Student: The target is a Type II secretion system protein from Lactobacillus.

Target sequence: MALAIACIALTTTVQICSQIRAIQQAEAYRADNALASYMLKQTKEPTVIVHDHRYHLTKNGDLYDEKTKQICPLK

Starting binder: EFLFLFFLFFRKRQKRIIKKIKKILRKILEEFEKKIKKIVKKVIEEIKKKKKKGKKSKKEVKISKQKLAQKISDEFRKKLNEAVEKIIASALL

Modelled complex:
């Protein structure tokens, strides 16, 4: 009984920490996207580099991440 | 039977913690977005003044802008990590 409860508690602890770090990474990336978008709009520079990702604005005004080759969601 | 109930209890607790951390981190992101607009605008105007007076070349202005972006991103990531560590500590009792 006690061993099984300890295993459940340990497993759930590992799962929650993993989920928290994933959310942290996603929020950090969204912040980088917002920063890059604002800097490109204000500076009229063709590209900006934030944390090893290179960004530019498309013709539609969307933010493009050249490293992932995807359009970034600006929410 | 008792193990299943413990599993459901921990799952419900886990969902509450995740909901709380999403809320806190979203608030931090919103505050960051407001600060970005103010800081970037002020620093870019300062850089423009130095370029206009001939104190900085076009290459130096570009490097200064890149350093600003990196500094702001580093500062935000630090604040996120501090917030996450606080929540993890309080949530784990």
């Amino acid at each position: 009984m006690a061993l099984a409860i300890a295993c459940i508690a340990l497993t759930t602890t590992v799962q929650i920490c993993s989920q928290i770090r994933a959310i942290q990474q996603a929020e950090a990336y969204r912040a980088d996207n917002a920063l890059a978008s604002y800097m490109l709009k204000q500076t009229k520079e063709p590209t900006v580099i934030v944390h090893d990702h290179r960004y530019h604005l498309t013709k539609n005004g969307d933010l493009y991440d050249e490293k992932t080759k995807q359009i970034c969601p600006l929410k | 039977e008792f193990l299943f109930l413990f599993f459901l209890f921990f799952r419900k607790r886990q969902k509450r913690i995740i909901k709380k951390i999403k809320k806190i981190l979203r608030k931090i992101l919103e505050e960051f977005e407001k600060k970005i607009k103010k800081i970037v605008k002020k620093v870019i105007e300062e850089i423009k003044k130095k370029k206009k007076k001939g104190k900085k070349s076009k290459k130096e202005v570009k490097i200064s802008k890149q350093k600003l972006a990196q500094k702001i991103s580093d500062e935000f990531r630090k604040k996120l990590n501090e917030a996450v560590e606080k929540i993890i500590a309080s949530a784990l009792l």

Tutor: Every structure and binding outcome here is predicted, not measured.

Student: Estimate whether the binder edit V84→L improves, impairs, or maintains binding.

Tutor: It likely impairs binding. On binder helix 2, both side chains touch target I20 and Q24, but elsewhere binder Q70 loses its hydrogen bond to the backbone of target H51, and binder L80 leaves target E27. The longer leucine may nudge the helix out of place.

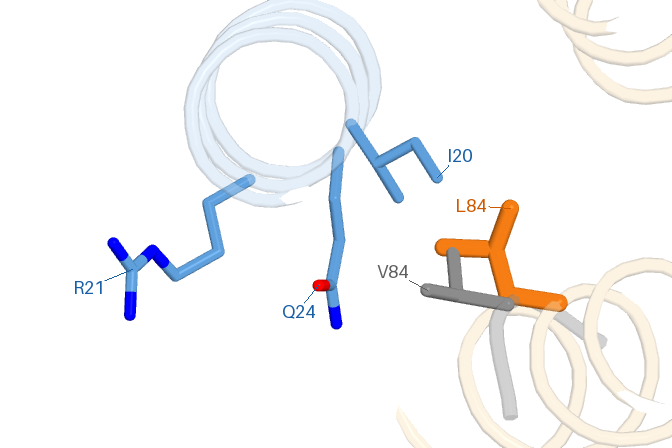
V84→L beside target I20, R21 and Q24, with the old side chain gray, the new one orange and target residues blue. Here and below, any dashes link polar atoms that lie close in one sampled model; the text counts only contacts that most of the models share.

Student: Give a verdict on L3→K with K37→R: tighter, looser, or same binding?

Tutor: About the same, by prediction, so neither is kept. On helix 1, lysine gives up leucine's contacts with target M1 and A4. Arginine stays against target Y38 but lacks the earlier backbone hydrogen bond. Those interactions appear dispensable here.

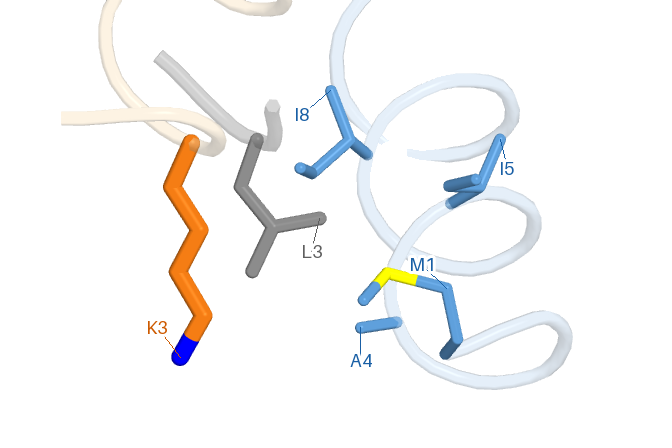
L3→K beside target M1, A4, I5 and I8.

Student: Tell me whether the variant with F32→I and K62→H gains or loses affinity.

Tutor: It loses predicted affinity. Histidine turns a marginal contact with target E45 into a hydrogen bond, but isoleucine misses target A31, which phenylalanine reaches. Binder Q14 and I18 also lose contacts along helix 1. Neither edit can be blamed alone.

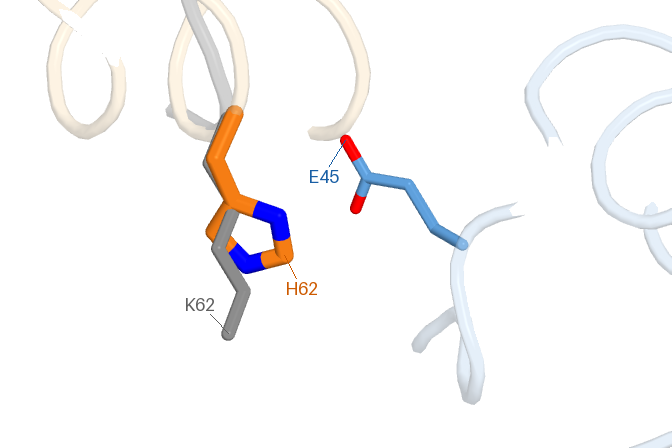
K62→H beside target E45.

Student: Would you expect L80→Q to help this binder engage the target?

Tutor: Yes, it should help, and this becomes the best design so far. On helix 2, leucine lies against target E27 and A28, whereas glutamine hydrogen-bonds to the backbone of target Q24. An amide probably suits this partly polar patch better, though other contacts shift too.

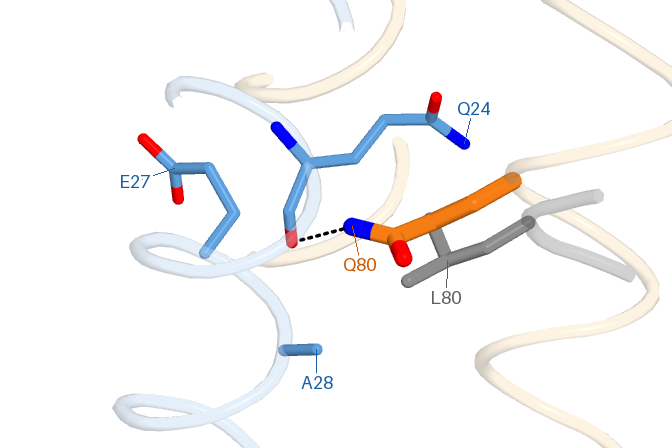
L80→Q beside target Q24, E27 and A28.

Student: Building on that, estimate what I18→V does to binding.

Tutor: It likely maintains binding and is not kept. The shorter helix 1 side chain still meets target I16 but no longer reaches target Q19, suggesting that the extra reach matters little.

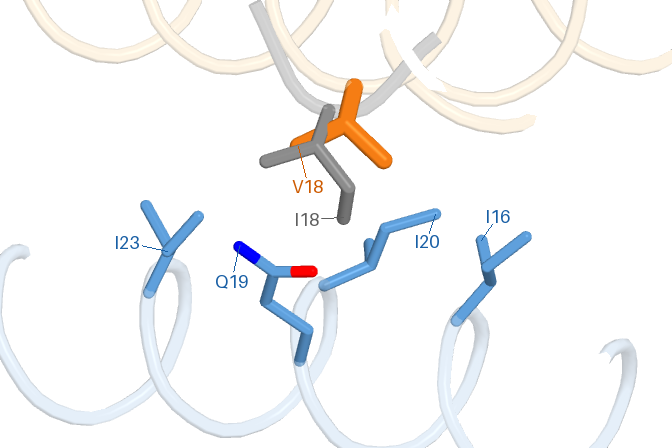
I18→V beside target I16, Q19, I20 and I23.

Student: Tighter, looser, or the same with F2→M and F32→W?

Tutor: Predicted binding is about the same, so both are set aside. Methionine picks up target M1, while tryptophan loses phenylalanine's contacts with target A31 and L35. Gains elsewhere on helix 1 may compensate, or position 32's contacts may not be essential.

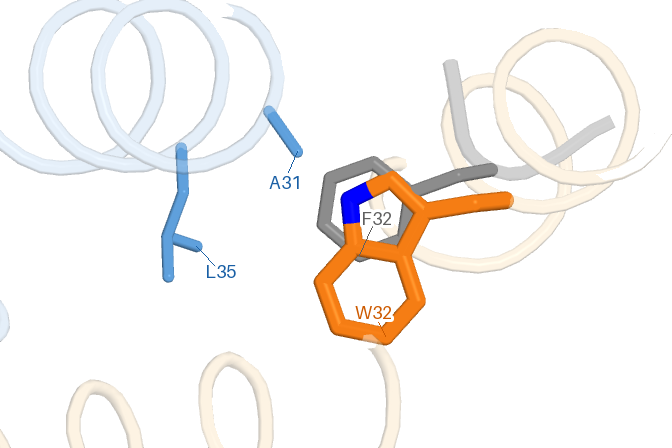
F32→W beside target A31 and L35.

Student: Does the variant with Q14→K and K41→D gain or lose affinity?

Tutor: It gains predicted affinity, and both helix 1 edits carry forward. Binder K14 keeps target I16 and lies along target T12, trading glutamine's hydrogen bond to that residue's backbone for one to target Q15. Lysine's long carbon stem and polar tip plausibly suit this mixed surface. Binder D41 hydrogen-bonds to target Y38, where the old lysine has no lasting contact. Either edit could be responsible.

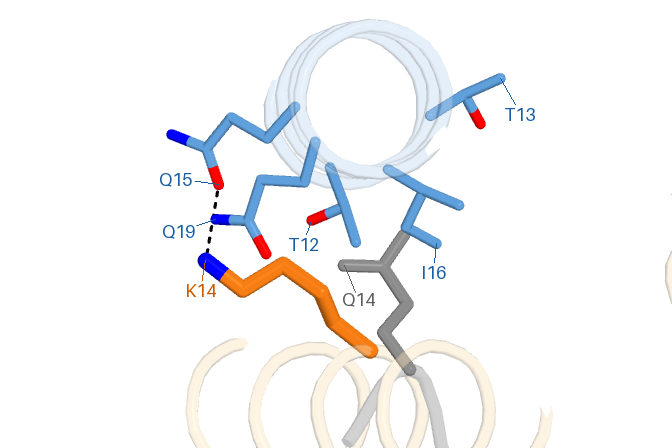
Q14→K beside target T12, Q15 and I16.

Student: Estimate the effect of L25→Y, R26→D, Q66→W and Q70→T together.

Tutor: They likely impair binding and are dropped. On helix 1, tyrosine keeps target Q24 but loses target I23. Aspartate removes a positive charge near target R30, yet puts a negative one beside target E27, possibly repelling it despite a backbone hydrogen bond. On helix 2, tryptophan adds contact with target V48 and I49, while threonine retains only part of glutamine's hydrogen bonding to target H51. This step cannot separate those effects.

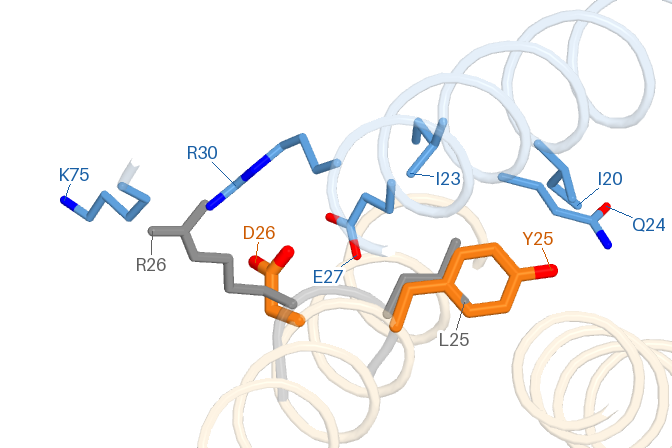
L25→Y and R26→D beside target I23, Q24, E27 and R30.

Student: Would you expect F2→P, Q70→N, D74→N and I88→L to help?

Tutor: Yes, together they should, giving the new best design so far. Proline reaches target M1, which phenylalanine misses here. On helix 2, binder N70 keeps the bond to the backbone of target H51, but both new asparagines give up other hydrogen bonding to that histidine. Leucine, like isoleucine, rests on target I20. These contacts do not readily explain the gain.

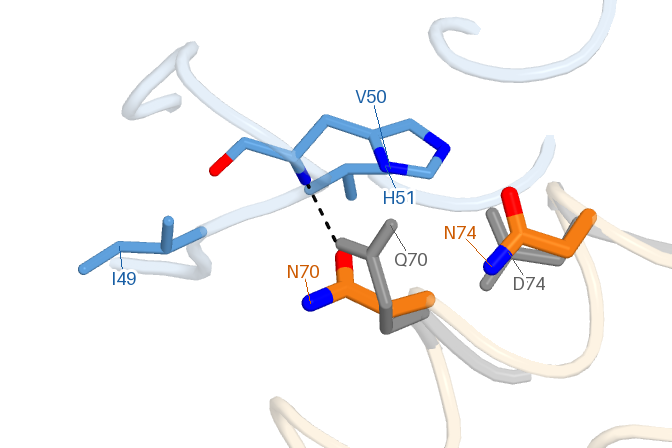
Q70→N and D74→N beside target I49, V50 and H51.

Student: Does V84→T improve, impair, or maintain binding?

Tutor: It likely maintains binding, so valine stays. Threonine keeps target I20 and hydrogen-bonds to target Q24. It resembles valine in shape, so, given leucine's result, compactness seems to matter more here than polarity.

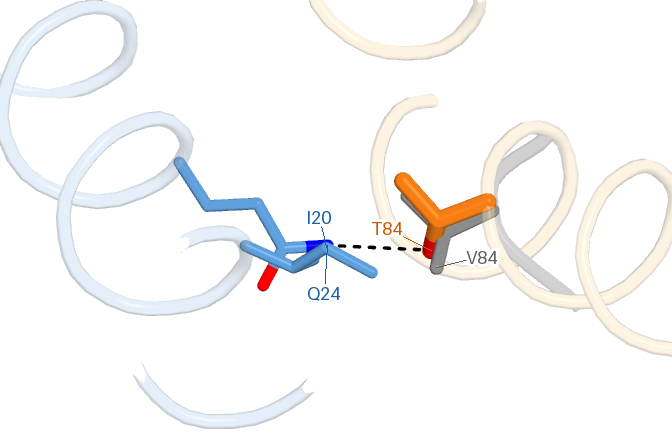
V84→T beside target I20 and Q24.

Student: What is your verdict on I21→V with K22→W?

Tutor: Much the same in the prediction, and neither is adopted. On helix 1, valine keeps target I20 and adds target I23. Tryptophan meets that same I23, as lysine does, so a large ring apparently offers little beyond lysine's carbon stem.

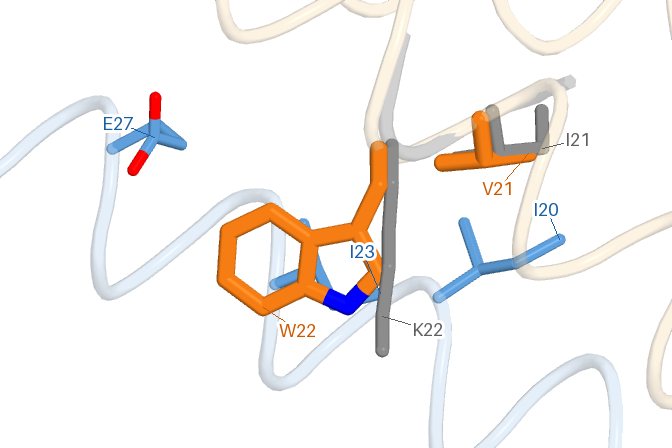
I21→V and K22→W beside target I20, I23 and E27.

Student: Is affinity gained or lost with P2→H and Q66→S?

Tutor: Neither; predicted affinity is about unchanged, and the best design so far stands. Histidine loses proline's contact with target M1. Serine hydrogen-bonds to the backbone of target I49, a strand residue that glutamine only grazes. The effects may cancel, or both may be small.

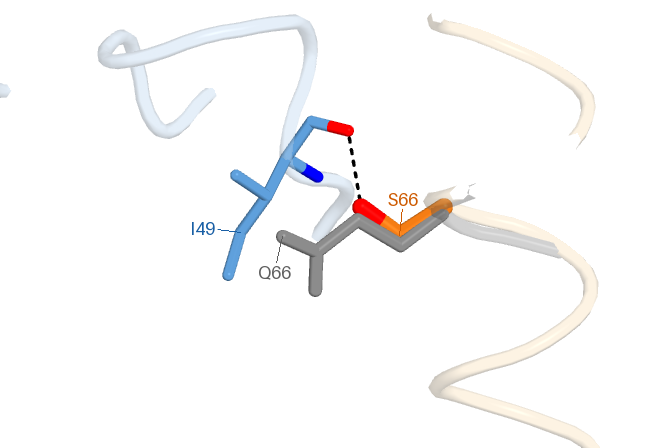
Q66→S beside target I49.

Student: Should N81→S help the binder engage?

Tutor: No, predicted engagement seems unaffected, so asparagine stays. Its hydrogen bond from helix 2 to target Q24 disappears with the shorter serine. That bond may be worth little, since water can satisfy the same groups.

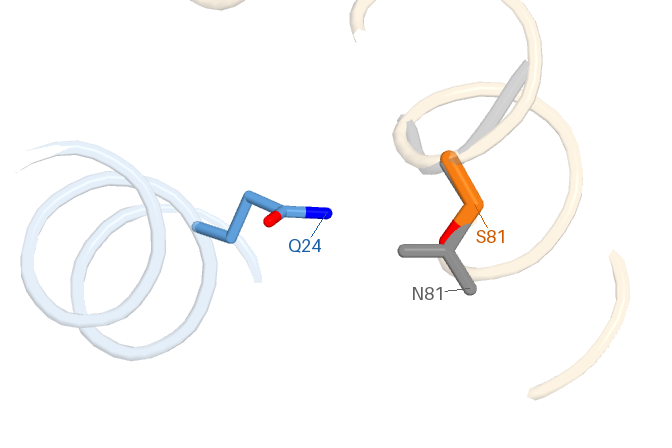
N81→S beside target Q24.

Student: Estimate how V40→L with F76→L affects binding.

Tutor: The pair likely impairs it and is discarded. Binder L40, on helix 1, adds target L35 to valine's contacts with target Y38 and M39. On helix 2, binder L76 keeps target A31 but loses target E27 and A28, and binder Q80 lets go of target Q24. A broad ring may cover those small alanines better, although crowding at position 40 is also possible.

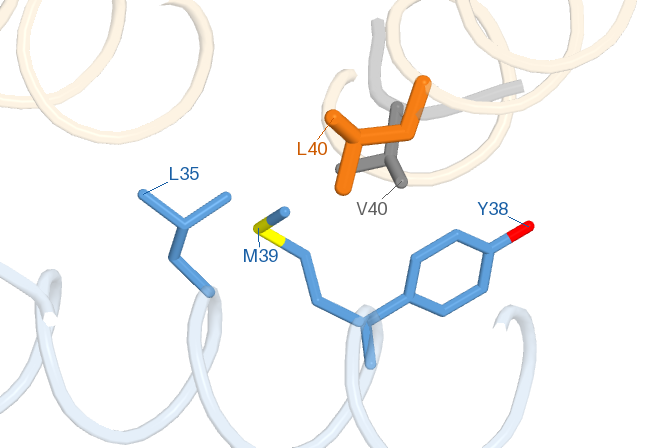
V40→L beside target L35, Y38 and M39.

Student: Tighter, looser, or the same for P2→S?

Tutor: The same is expected, and proline remains. Serine only brushes target M1, which proline contacts, suggesting that this tip of the binder contributes little.

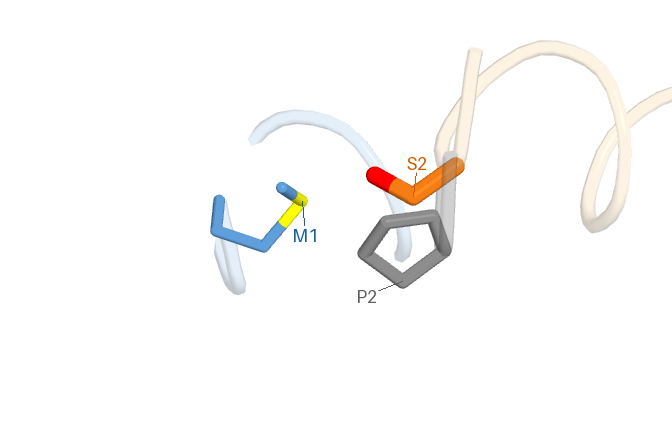
P2→S beside target M1.

Student: Tell me whether K37→P with K65→L gains or loses affinity.

Tutor: It gains predicted affinity, and both edits are kept. On helix 2, leucine gives up lysine's salt bridge to target E45 but still touches target E45 and T43, and adds target M39. Covering that greasy methionine may outweigh an exposed charge pair. Proline keeps the contact with target Y38, which binder I36 now joins. Proline often bends helices, so a shift in helix 1 could also contribute.

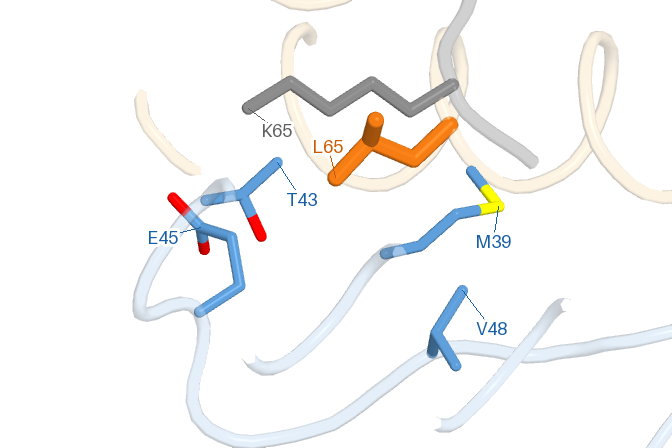
K65→L beside target M39, T43, E45 and V48.

Student: Would you expect L3→P with L29→G to help?

Tutor: No, modelled engagement is about the same, and neither carries forward. Proline keeps target M1 but loses target A4 and I8, and glycine loses target R30 and A31. Binder E33 may compensate through a new salt bridge to target R30 and contact with target A34.

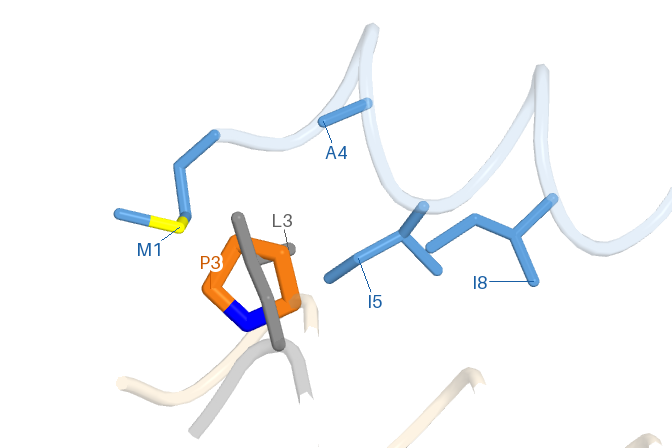
L3→P beside target M1, A4, I5 and I8.

Student: Estimate whether I44→M with L68→M improves, impairs, or maintains binding.

Tutor: It likely maintains binding, so neither is kept. Binder M44, on helix 1, retains target T43 but loses target M39 and Q42. On helix 2, binder M68 meets target M39 as leucine does, while binder L65 slips off it. This patch seems to tolerate some hydrophobic reshuffling.

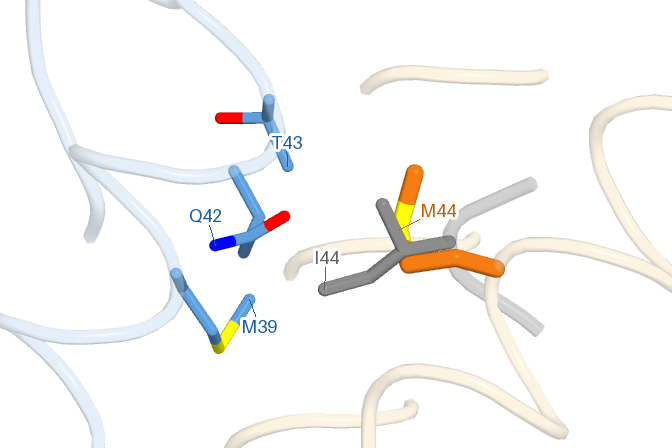
I44→M beside target M39, Q42 and T43.

Student: Which design is best overall?

Tutor: The one carrying F2→P, Q14→K, K37→P, K41→D, K65→L, Q70→N, D74→N, L80→Q and I88→L. Its predicted binding is far better than the starting binder's, and its interface is modelled with confidence.

Final binder: EPLFLFFLFFRKRKKRIIKKIKKILRKILEEFEKKIPKIVDKVIEEIKKKKKKGKKSKKEVKISLQKLANKISNEFRKKQNEAVEKILASALL

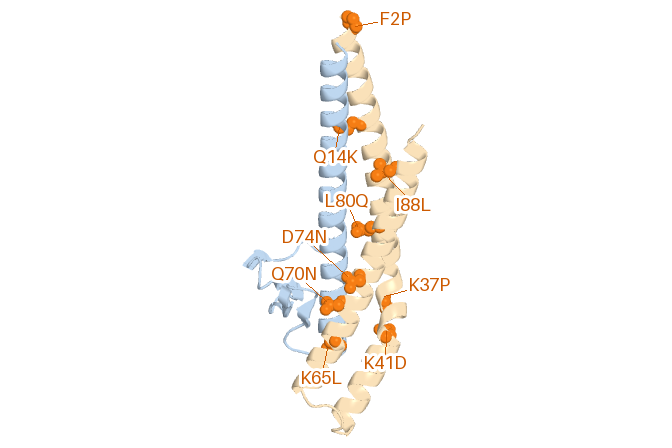
The whole final complex, with the target pale blue, the binder pale orange and side chains that differ from the start as orange spheres.

Student: What does this target want from a binder?

Tutor: The predictions favor two helices laying hydrophobic side chains along the target's helical surface. Binder F6 and F10 cover the stretch from target I5 to T12. Binder I17, I18, I21, V84 and L88 gather around target I16 and I20, and aromatic binder F76 covers target A28 and A31. Binder I36, V40, I44, L65, L68 and I72 surround target L35, Y38 and M39.

They also favor polar groups where partners are within reach. The clearest case is binder Q80 at the backbone of target Q24. Binder K14 by target Q15, D41 by target Y38 and N70 by target H51 fit that pattern, though each arrives with other edits, as does binder L65. Binder S73 and R77 supply a hydroxyl and a positive charge to target D32, but no step tests them.

The predictions argue against enlarging binder position 84 to leucine. Less certainly, because the edits are grouped, they disfavor removing the ring at binder position 76 or placing an acid beside target E27. An added hydrogen bond or a bigger side chain does not by itself ensure better predicted binding.